Scientist: The target is the spore coat protein of Butyricicoccus pullicaecorum, possibly just one domain of it: MDYALYDKVQAELGMIADVYGKECKNIIDSACNDPVMRDALLDLTKATQNALNQLAGCISESLIASSK

The starting antibody Fv, with its heavy chain (HC) and light chain (LC) each numbered sequentially, is: VH: EVQLVESGGGLVQPGGSLRLSCAASGFNIINYMIHWVRQAPGKGLEWVAAIYPRAGVTYYADSVKGRFTISADTSKNTAYLQMNSLRAEDTAVYYCSRFGLTPENNVWGQGTLVTVSS VL: DIQMTQSPSSLSASVGDRVTITCRASQDIYDALAWYQQKPGKAPKLLIYSATNLNSGVPSRFSGSRSGTDFTLTISSLQPEDFATYYCQQLQYLPLTFGQGTKVEIK

This is the structural model for those sequences.
Amino acid sequence: MDYALYDKVQAELGMIADVYGKECKNIIDSACNDPVMRDALLDLTKATQNALNQLAGCISESLIASSK
Amino acid sequence: EVQLVESGGGLVQPGGSLRLSCAASGFNIINYMIHWVRQAPGKGLEWVAAIYPRAGVTYYADSVKGRFTISADTSKNTAYLQMNSLRAEDTAVYYCSRFGLTPENNVWGQGTLVTVSS
Amino acid sequence: DIQMTQSPSSLSASVGDRVTITCRASQDIYDALAWYQQKPGKAPKLLIYSATNLNSGVPSRFSGSRSGTDFTLTISSLQPEDFATYYCQQLQYLPLTFGQGTKVEIK
């Protein structure tokens, strides 16, 4: 089983989710002054990050299954 | 803070059974391979088993295959090592670990001692 | 499975000495190698990752190098706190195998 490939894929996909979260927070901080709306947008951002992390898990699962 | 904490070690007779736990915090184990590594007293490090919890895929060292079972309960964020048919040579400190090519993905627990002795 | 042949198994050295520890992989593992330091009663501590990269907080007297399947950990000037056991680990293919260790003792 190619472990270095598994680890590299996990790291790259996790980085995408992190960058997305930071970019969304910067936009929200600069564009939204309503505290209720700001909190809702931050919750949506977190939910989207969780979905990206789940996608990364599915991709890693497929790599593991194919490399047996 | 990413942490792994082992528990369940103790004294057991040859032929007996013991279940180790590896409680994770600061990350979700479903997304990562979790490993067990052991170290007999005064000896080197030996890789034992790994699980990828999302797929339920498991890997074992030849020395433990058929006797040990690695599993995970993602709702408790915990991995387990069920050790059956224990032998004196299984006496070791058992570590659970997350391994990767970068430091943030290289995590060790504190270890739990398993002693197999009459 | 990939075998990691580590040498020497032990050495005695004085404070200030240059210490060299080697690991050879039985197959190509590219840069997928870690070096650990372990003191009695403690989990291994990551020193070098990806063969050559110094982990944060590790003194600059530690360095790693690679030539093909030969990997080297060097301590340029041994300090009293460096007396420990050192391990390499390959991370390219399961099972993730370790070298047998090198115990560094004070002379």

Colleague: Every structure and binding outcome here is computed, not measured.

Scientist: I'm thinking about HC V57G + LC L94M. Worth it?

Colleague: Probably not; binding is predicted to fall. HC V57, in CDR-H2, rests against target I64 and K68, and glycine has no side chain to reach them. LC M94, in CDR-L3, keeps leucine's backbone hydrogen bond to target M1 and its packing against M1 and Y3. The lost valine contacts are the likelier cost.

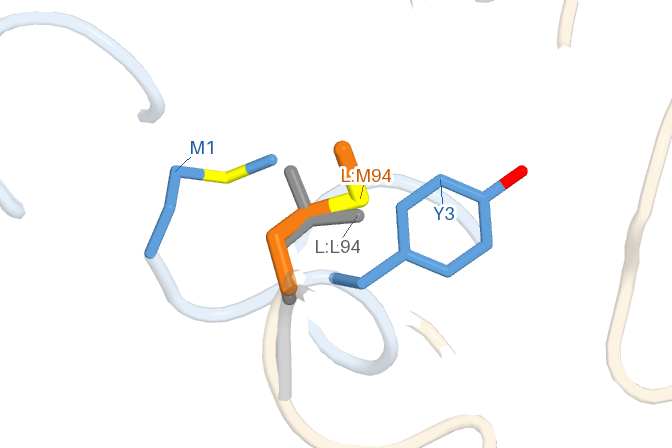
LC L94M beside target M1 and Y3, with the old side chain gray, the new one orange and target residues blue. Dashes in these pictures mark polar contacts in a single prediction; the text follows the consensus of the predictions, so the two can differ.

Scientist: Should HC Y32R + A55N go into the affinity-maturation round?

Colleague: Yes; it is predicted to boost binding and becomes the incumbent. In CDR-H1, Y32 only grazes target Y6 and Q10, whereas the long, flexible arginine lies against Q10. HC N55 touches target E61 as alanine does, but neighboring HC R54 gains a salt bridge to E61 and a hydrogen bond to target Q54. Those polar links may explain the gain, though neither substitution can claim it alone.

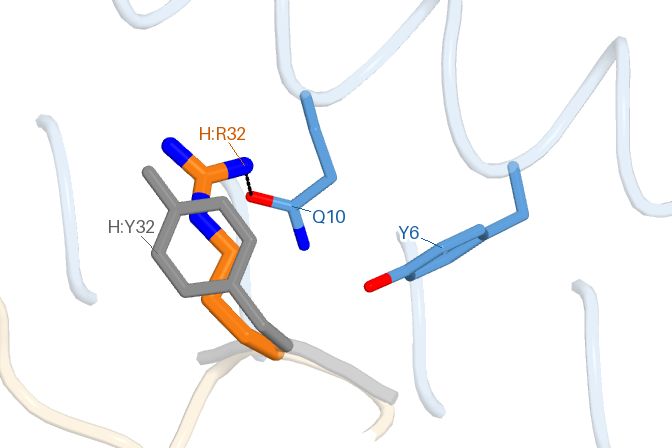
HC Y32R with target Y6 and Q10.

Scientist: If HC H35V + LC L94F + L96N were made, would binding suffer?

Colleague: Yes, severely, by prediction, and no reliable pose emerges. All three original residues pack around target Y3, and HC H35 also hydrogen-bonds to it. Valine cannot make that bond, asparagine is more polar than leucine, and phenylalanine is bulkier, so together they plausibly spoil the tyrosine's pocket.

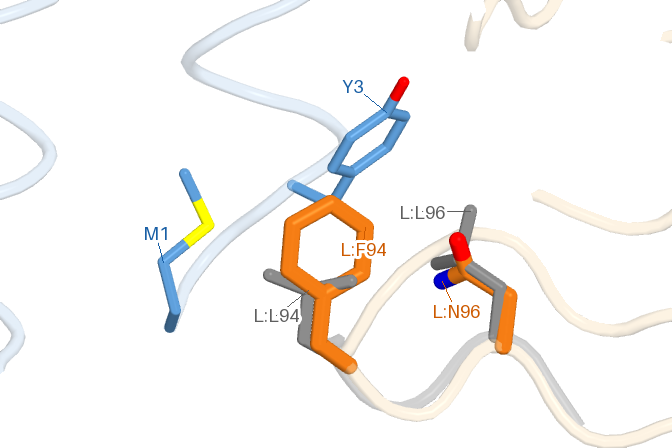
LC L94F and L96N, laid onto the earlier design's pose, with target M1 and Y3.

Scientist: Can HC V57T + F99L out-bind the incumbent?

Colleague: No, a tie is predicted, so the incumbent stays. Threonine is shaped like valine and still meets target I64. In CDR-H3, L99 loses the ring's packing on target Y3 but keeps the backbone hydrogen bond, suggesting the ring is dispensable.

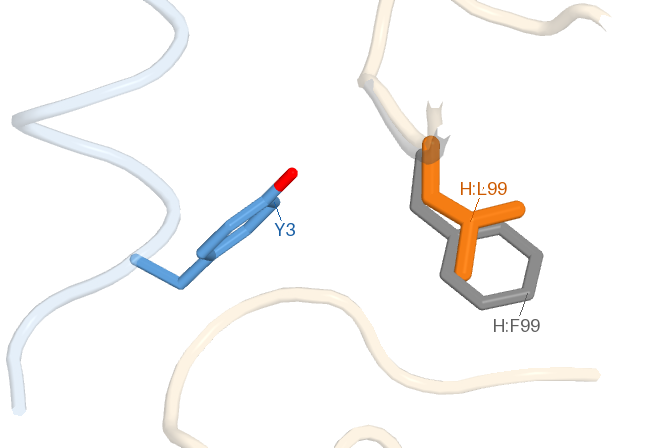
HC F99L with target Y3.

Scientist: Is HC N55K + N105Y worth trying?

Colleague: Probably not; weaker binding is expected. K55 touches target E61 without forming a salt bridge. In CDR-H3, Y105 packs against target A11, which asparagine only brushes. Meanwhile HC R54 loses its hydrogen bond to target Q54, and HC N31 leaves target G57. Those losses may outweigh the added contact.

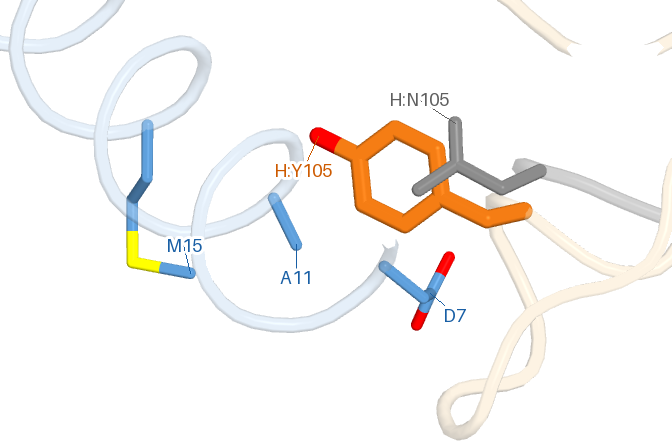
HC N105Y with target D7, A11 and M15.

Scientist: Does HC G100A + LC L94K belong in the maturation round?

Colleague: No; it is predicted to undermine binding badly. HC residue 100 skims target D7 either way. LC K94 still lies against target M1 and Y3 but loses the backbone bond to M1. HC M33 and Y59 also let go of M1, and HC V57 of target I64. A charge probably suits this hydrophobic cluster poorly, though replacing glycine could also strain CDR-H3.

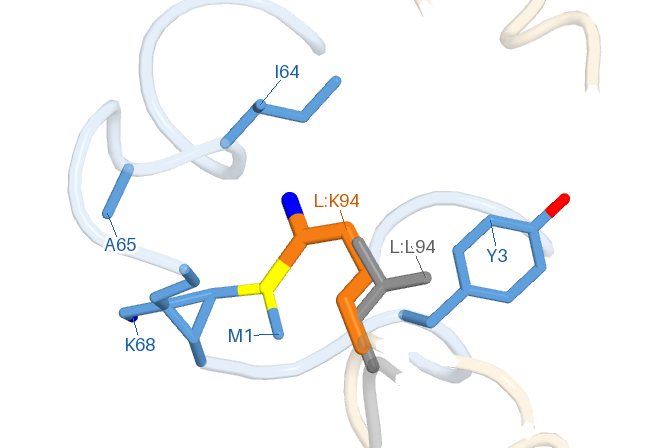
LC L94K with target M1, Y3, I64, A65 and K68.

Scientist: Would HC N31L + L101P hurt binding?

Colleague: Yes, binding is expected to suffer. L31 keeps the backbone bond to target Q10 but loses touch with G57. P101 trades packing on target A4 for packing on D7, and the backbone hydrogen bond to D7 disappears, as fits a residue with no amide hydrogen. LC L91 also loses its backbone bond to A4. I suspect the proline, but it isn't isolated.

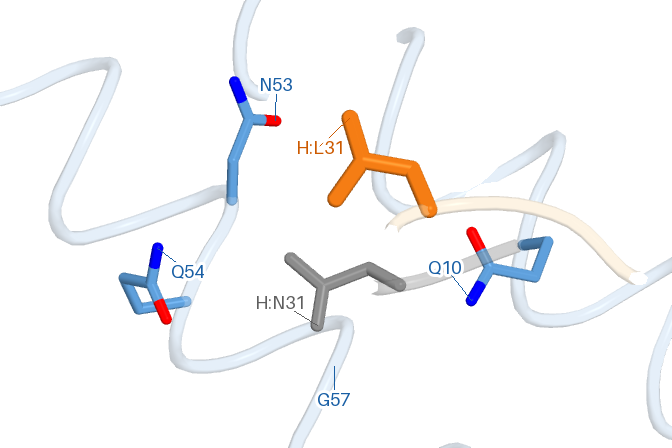
HC N31L with target Q10, N53, Q54 and G57.

Scientist: Can HC N31Q + R32Y + N55A beat the incumbent?

Colleague: No, they are predicted to tie, and we keep the incumbent. Q31 holds the backbone bond to target Q10 but leaves G57, Y32 is back to grazing target Y6 and Q10, and A55 still meets target E61. HC R54 gains a hydrogen bond to the G57 backbone, which may compensate. Since this undoes both earlier substitutions, neither looks indispensable.

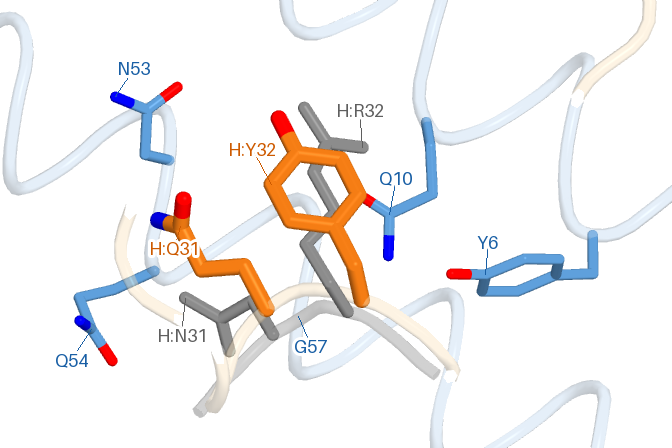
HC N31Q and R32Y with target Y6, Q10, N53, Q54 and G57.

Scientist: What about HC Y52F + G100W + LC A32G? Worth it?

Colleague: Probably not; predicted binding falls sharply, leaving no trustworthy pose. HC Y52, in CDR-H2, lies along target S60, E61 and I64 and hydrogen-bonds to the G57 backbone, and phenylalanine lacks its hydroxyl. Tryptophan may not fit beside target D7, while LC A32, in CDR-L1, has only a faint contact with target A4 to lose. Either HC substitution could be responsible.

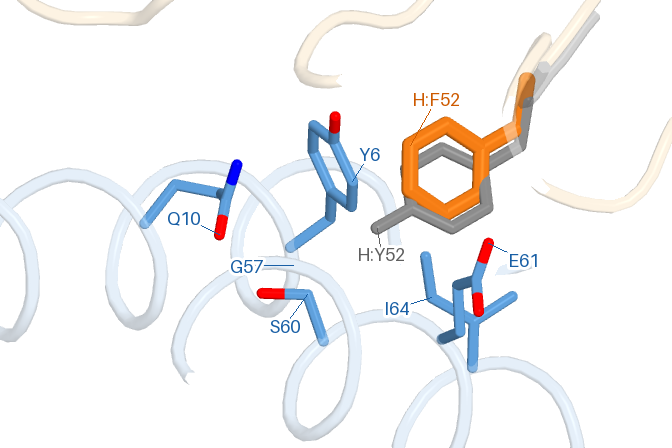
HC Y52F with target Y6, Q10, G57, S60, E61 and I64.

Scientist: Should HC F99L + L101K + LC Q92F go into the round?

Colleague: Yes; predicted binding improves, making this the incumbent. In CDR-L3, F92 gives up glutamine's hydrogen bond to target D2, keeps the backbone bonds to Y3 and A4, and packs on A4. LC Y93 gains contact with target M1, although LC L91 loses its bond to A4. HC L99 and K101 shed their packing but keep their backbone bonds to target Y3 and D7, respectively. F99L was part of an earlier tie, so I suspect the ring covering A4, or the lysine near acidic D7, though no salt bridge appears.

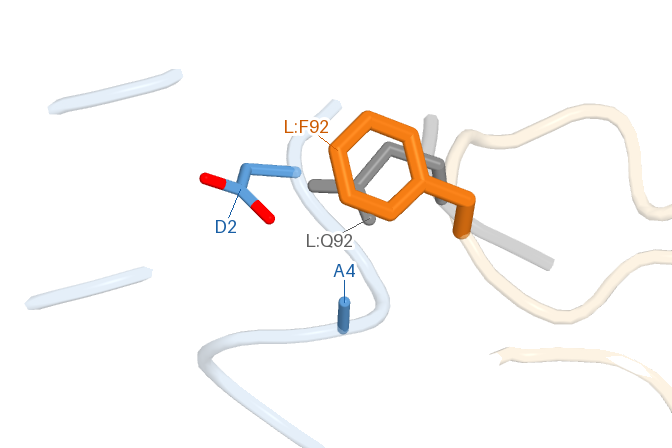
LC Q92F with target D2 and A4.

Scientist: With HC I29L + V57T + N105S, would binding suffer?

Colleague: No, it is expected to hold steady, and the incumbent stands. Residue 29, in CDR-H1, has no lasting target contact in either form. T57 keeps target I64 while losing K68, and S105 brushes only target D7, where asparagine also brushes Q10 and A11. These peripheral contacts appear to matter little.

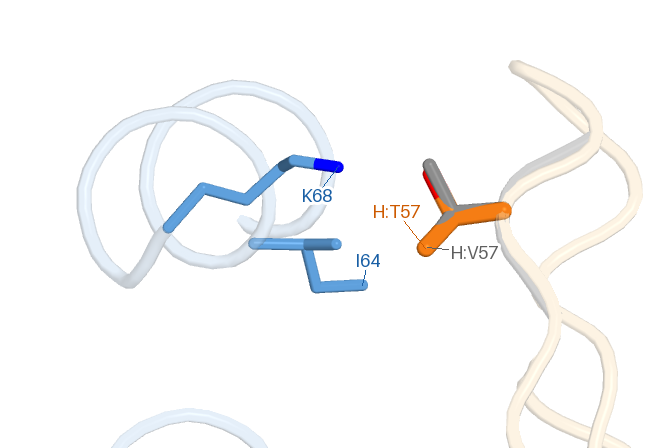
HC V57T with target I64 and K68.

Scientist: Can HC R32E + N55Y + LC L94A out-bind the incumbent?

Colleague: No, it falls far short in the prediction, with no dependable pose. In the incumbent, HC R32 packs against and hydrogen-bonds to target Q10, and glutamate brings negative charge toward an acidic surface. Tyrosine could crowd target E61, while alanine removes most of the side chain lying against target M1 and Y3. Any of these might contribute.

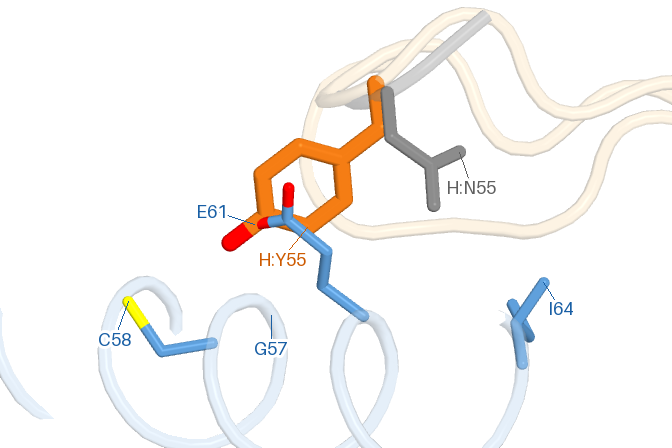
HC N55Y, laid onto the earlier design's pose, with target G57, C58, E61 and I64.

Scientist: I'm considering HC Y52N + LC L94F. Worth it?

Colleague: Probably not; a large loss of binding is predicted, and the pose is again unreliable. HC Y52 now spans target Y6, G57, S60, E61 and I64, which asparagine is probably too short to do. Phenylalanine may crowd target M1 and Y3, where leucine fits. Both positions look sensitive, though neither is varied alone.

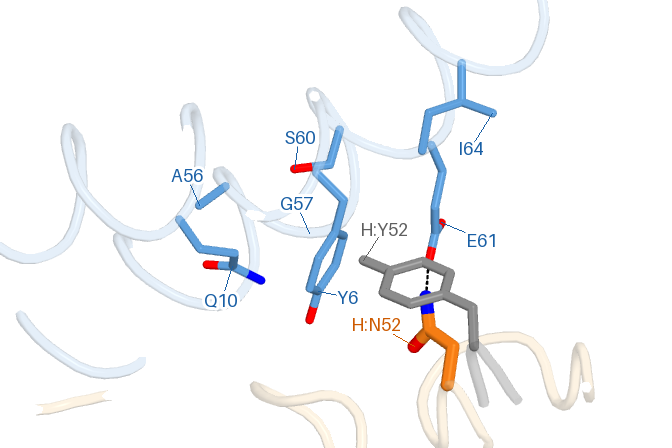
HC Y52N with target Y6, Q10, A56, G57, S60, E61 and I64.

Scientist: Should HC T102M + N105S + N106Q go into maturation?

Colleague: Yes; it should boost modelled binding, and it takes over as incumbent. All three sit in CDR-H3. M102 only grazes target A11, as threonine does, S105 skims target D7 and A11 but no longer Q10, and residue 106 makes no steady contact either way. HC Y52 even loses touch with target Y6. The contacts don't explain this gain.

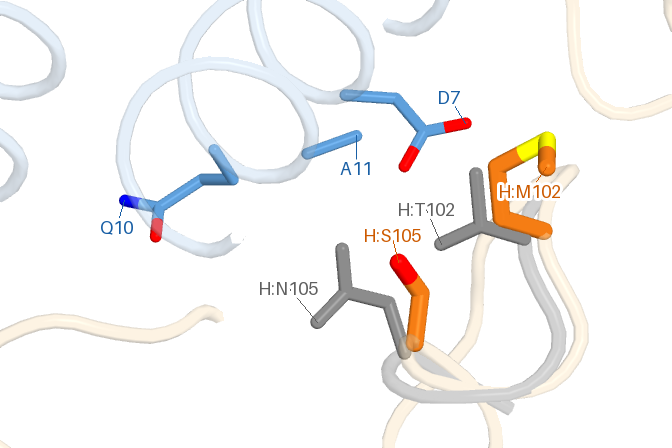
HC N105S and T102M with target D7, Q10 and A11.

Scientist: If HC N31Q + N55T + Y59H were made, would binding suffer?

Colleague: Yes, a steep drop is predicted. Q31 keeps its backbone bond to target Q10 but shifts from Q54 and G57 to N53. T55 still touches target E61, and H59, in CDR-H2, still touches target M1. However, HC M33 loses M1 and I64, and HC Y52 stops packing on G57, although HC R54 gains a bond there. N31Q was tolerated in an earlier combination, so the other two may be loosening the central packing.

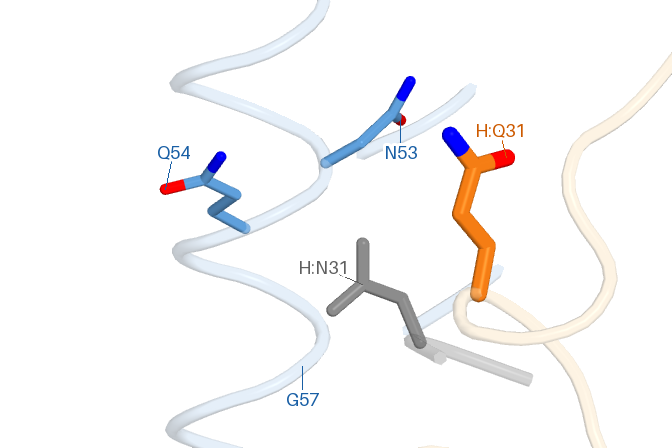
HC N31Q with target N53, Q54 and G57.

Scientist: Which design comes out best overall?

Colleague: The one carrying HC Y32R + A55N + F99L + L101K + T102M + N105S + N106Q and LC Q92F. It is predicted to bind far better than the start, with moderate confidence in the interface: VH: EVQLVESGGGLVQPGGSLRLSCAASGFNIINRMIHWVRQAPGKGLEWVAAIYPRNGVTYYADSVKGRFTISADTSKNTAYLQMNSLRAEDTAVYYCSRLGKMPESQVWGQGTLVTVSS VL: DIQMTQSPSSLSASVGDRVTITCRASQDIYDALAWYQQKPGKAPKLLIYSATNLNSGVPSRFSGSRSGTDFTLTISSLQPEDFATYYCQQLFYLPLTFGQGTKVEIK

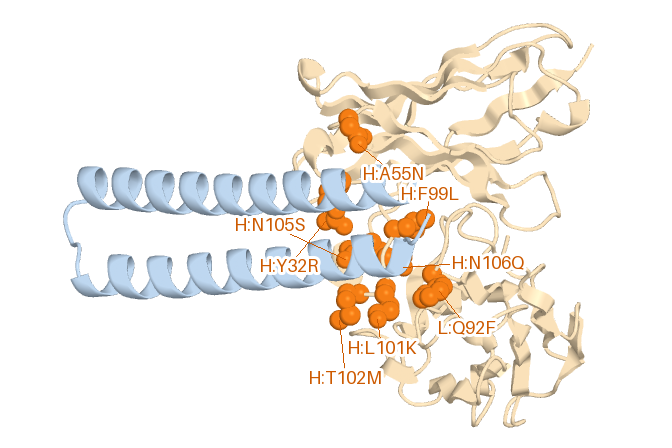
The final complex, with the target pale blue, the binder pale orange and side chains that differ from the start as orange spheres.

Scientist: So what does this target want from a binder?

Colleague: The predictions favor a snug, largely hydrophobic grip on its N-terminus. HC M33 and Y59 and LC Y93, L94 and L96 pack around target M1 to Y3, HC H35 hydrogen-bonds to Y3, and aromatic LC F92 covers A4. Backbone bonds from HC 31, 33, 99 and 101 and LC 92 and 94 secure the stretch through target Q10, and several survive side-chain changes.

Along the target helix from Q54 to I64, they favor tyrosine at HC 52, arginine at HC 54 to pair with E61, a small residue such as asparagine or alanine at HC 55, and valine or threonine at HC 57. The best design also has positive side chains at HC 32 and 101, near target Q10 and D7.

They disfavor variants that replace LC L94, HC Y52 or HC G100, disturb the pocket around target Y3, or put glycine at HC 57 or proline at HC 101. All those substitutions come in combinations, so their individual effects remain inferences.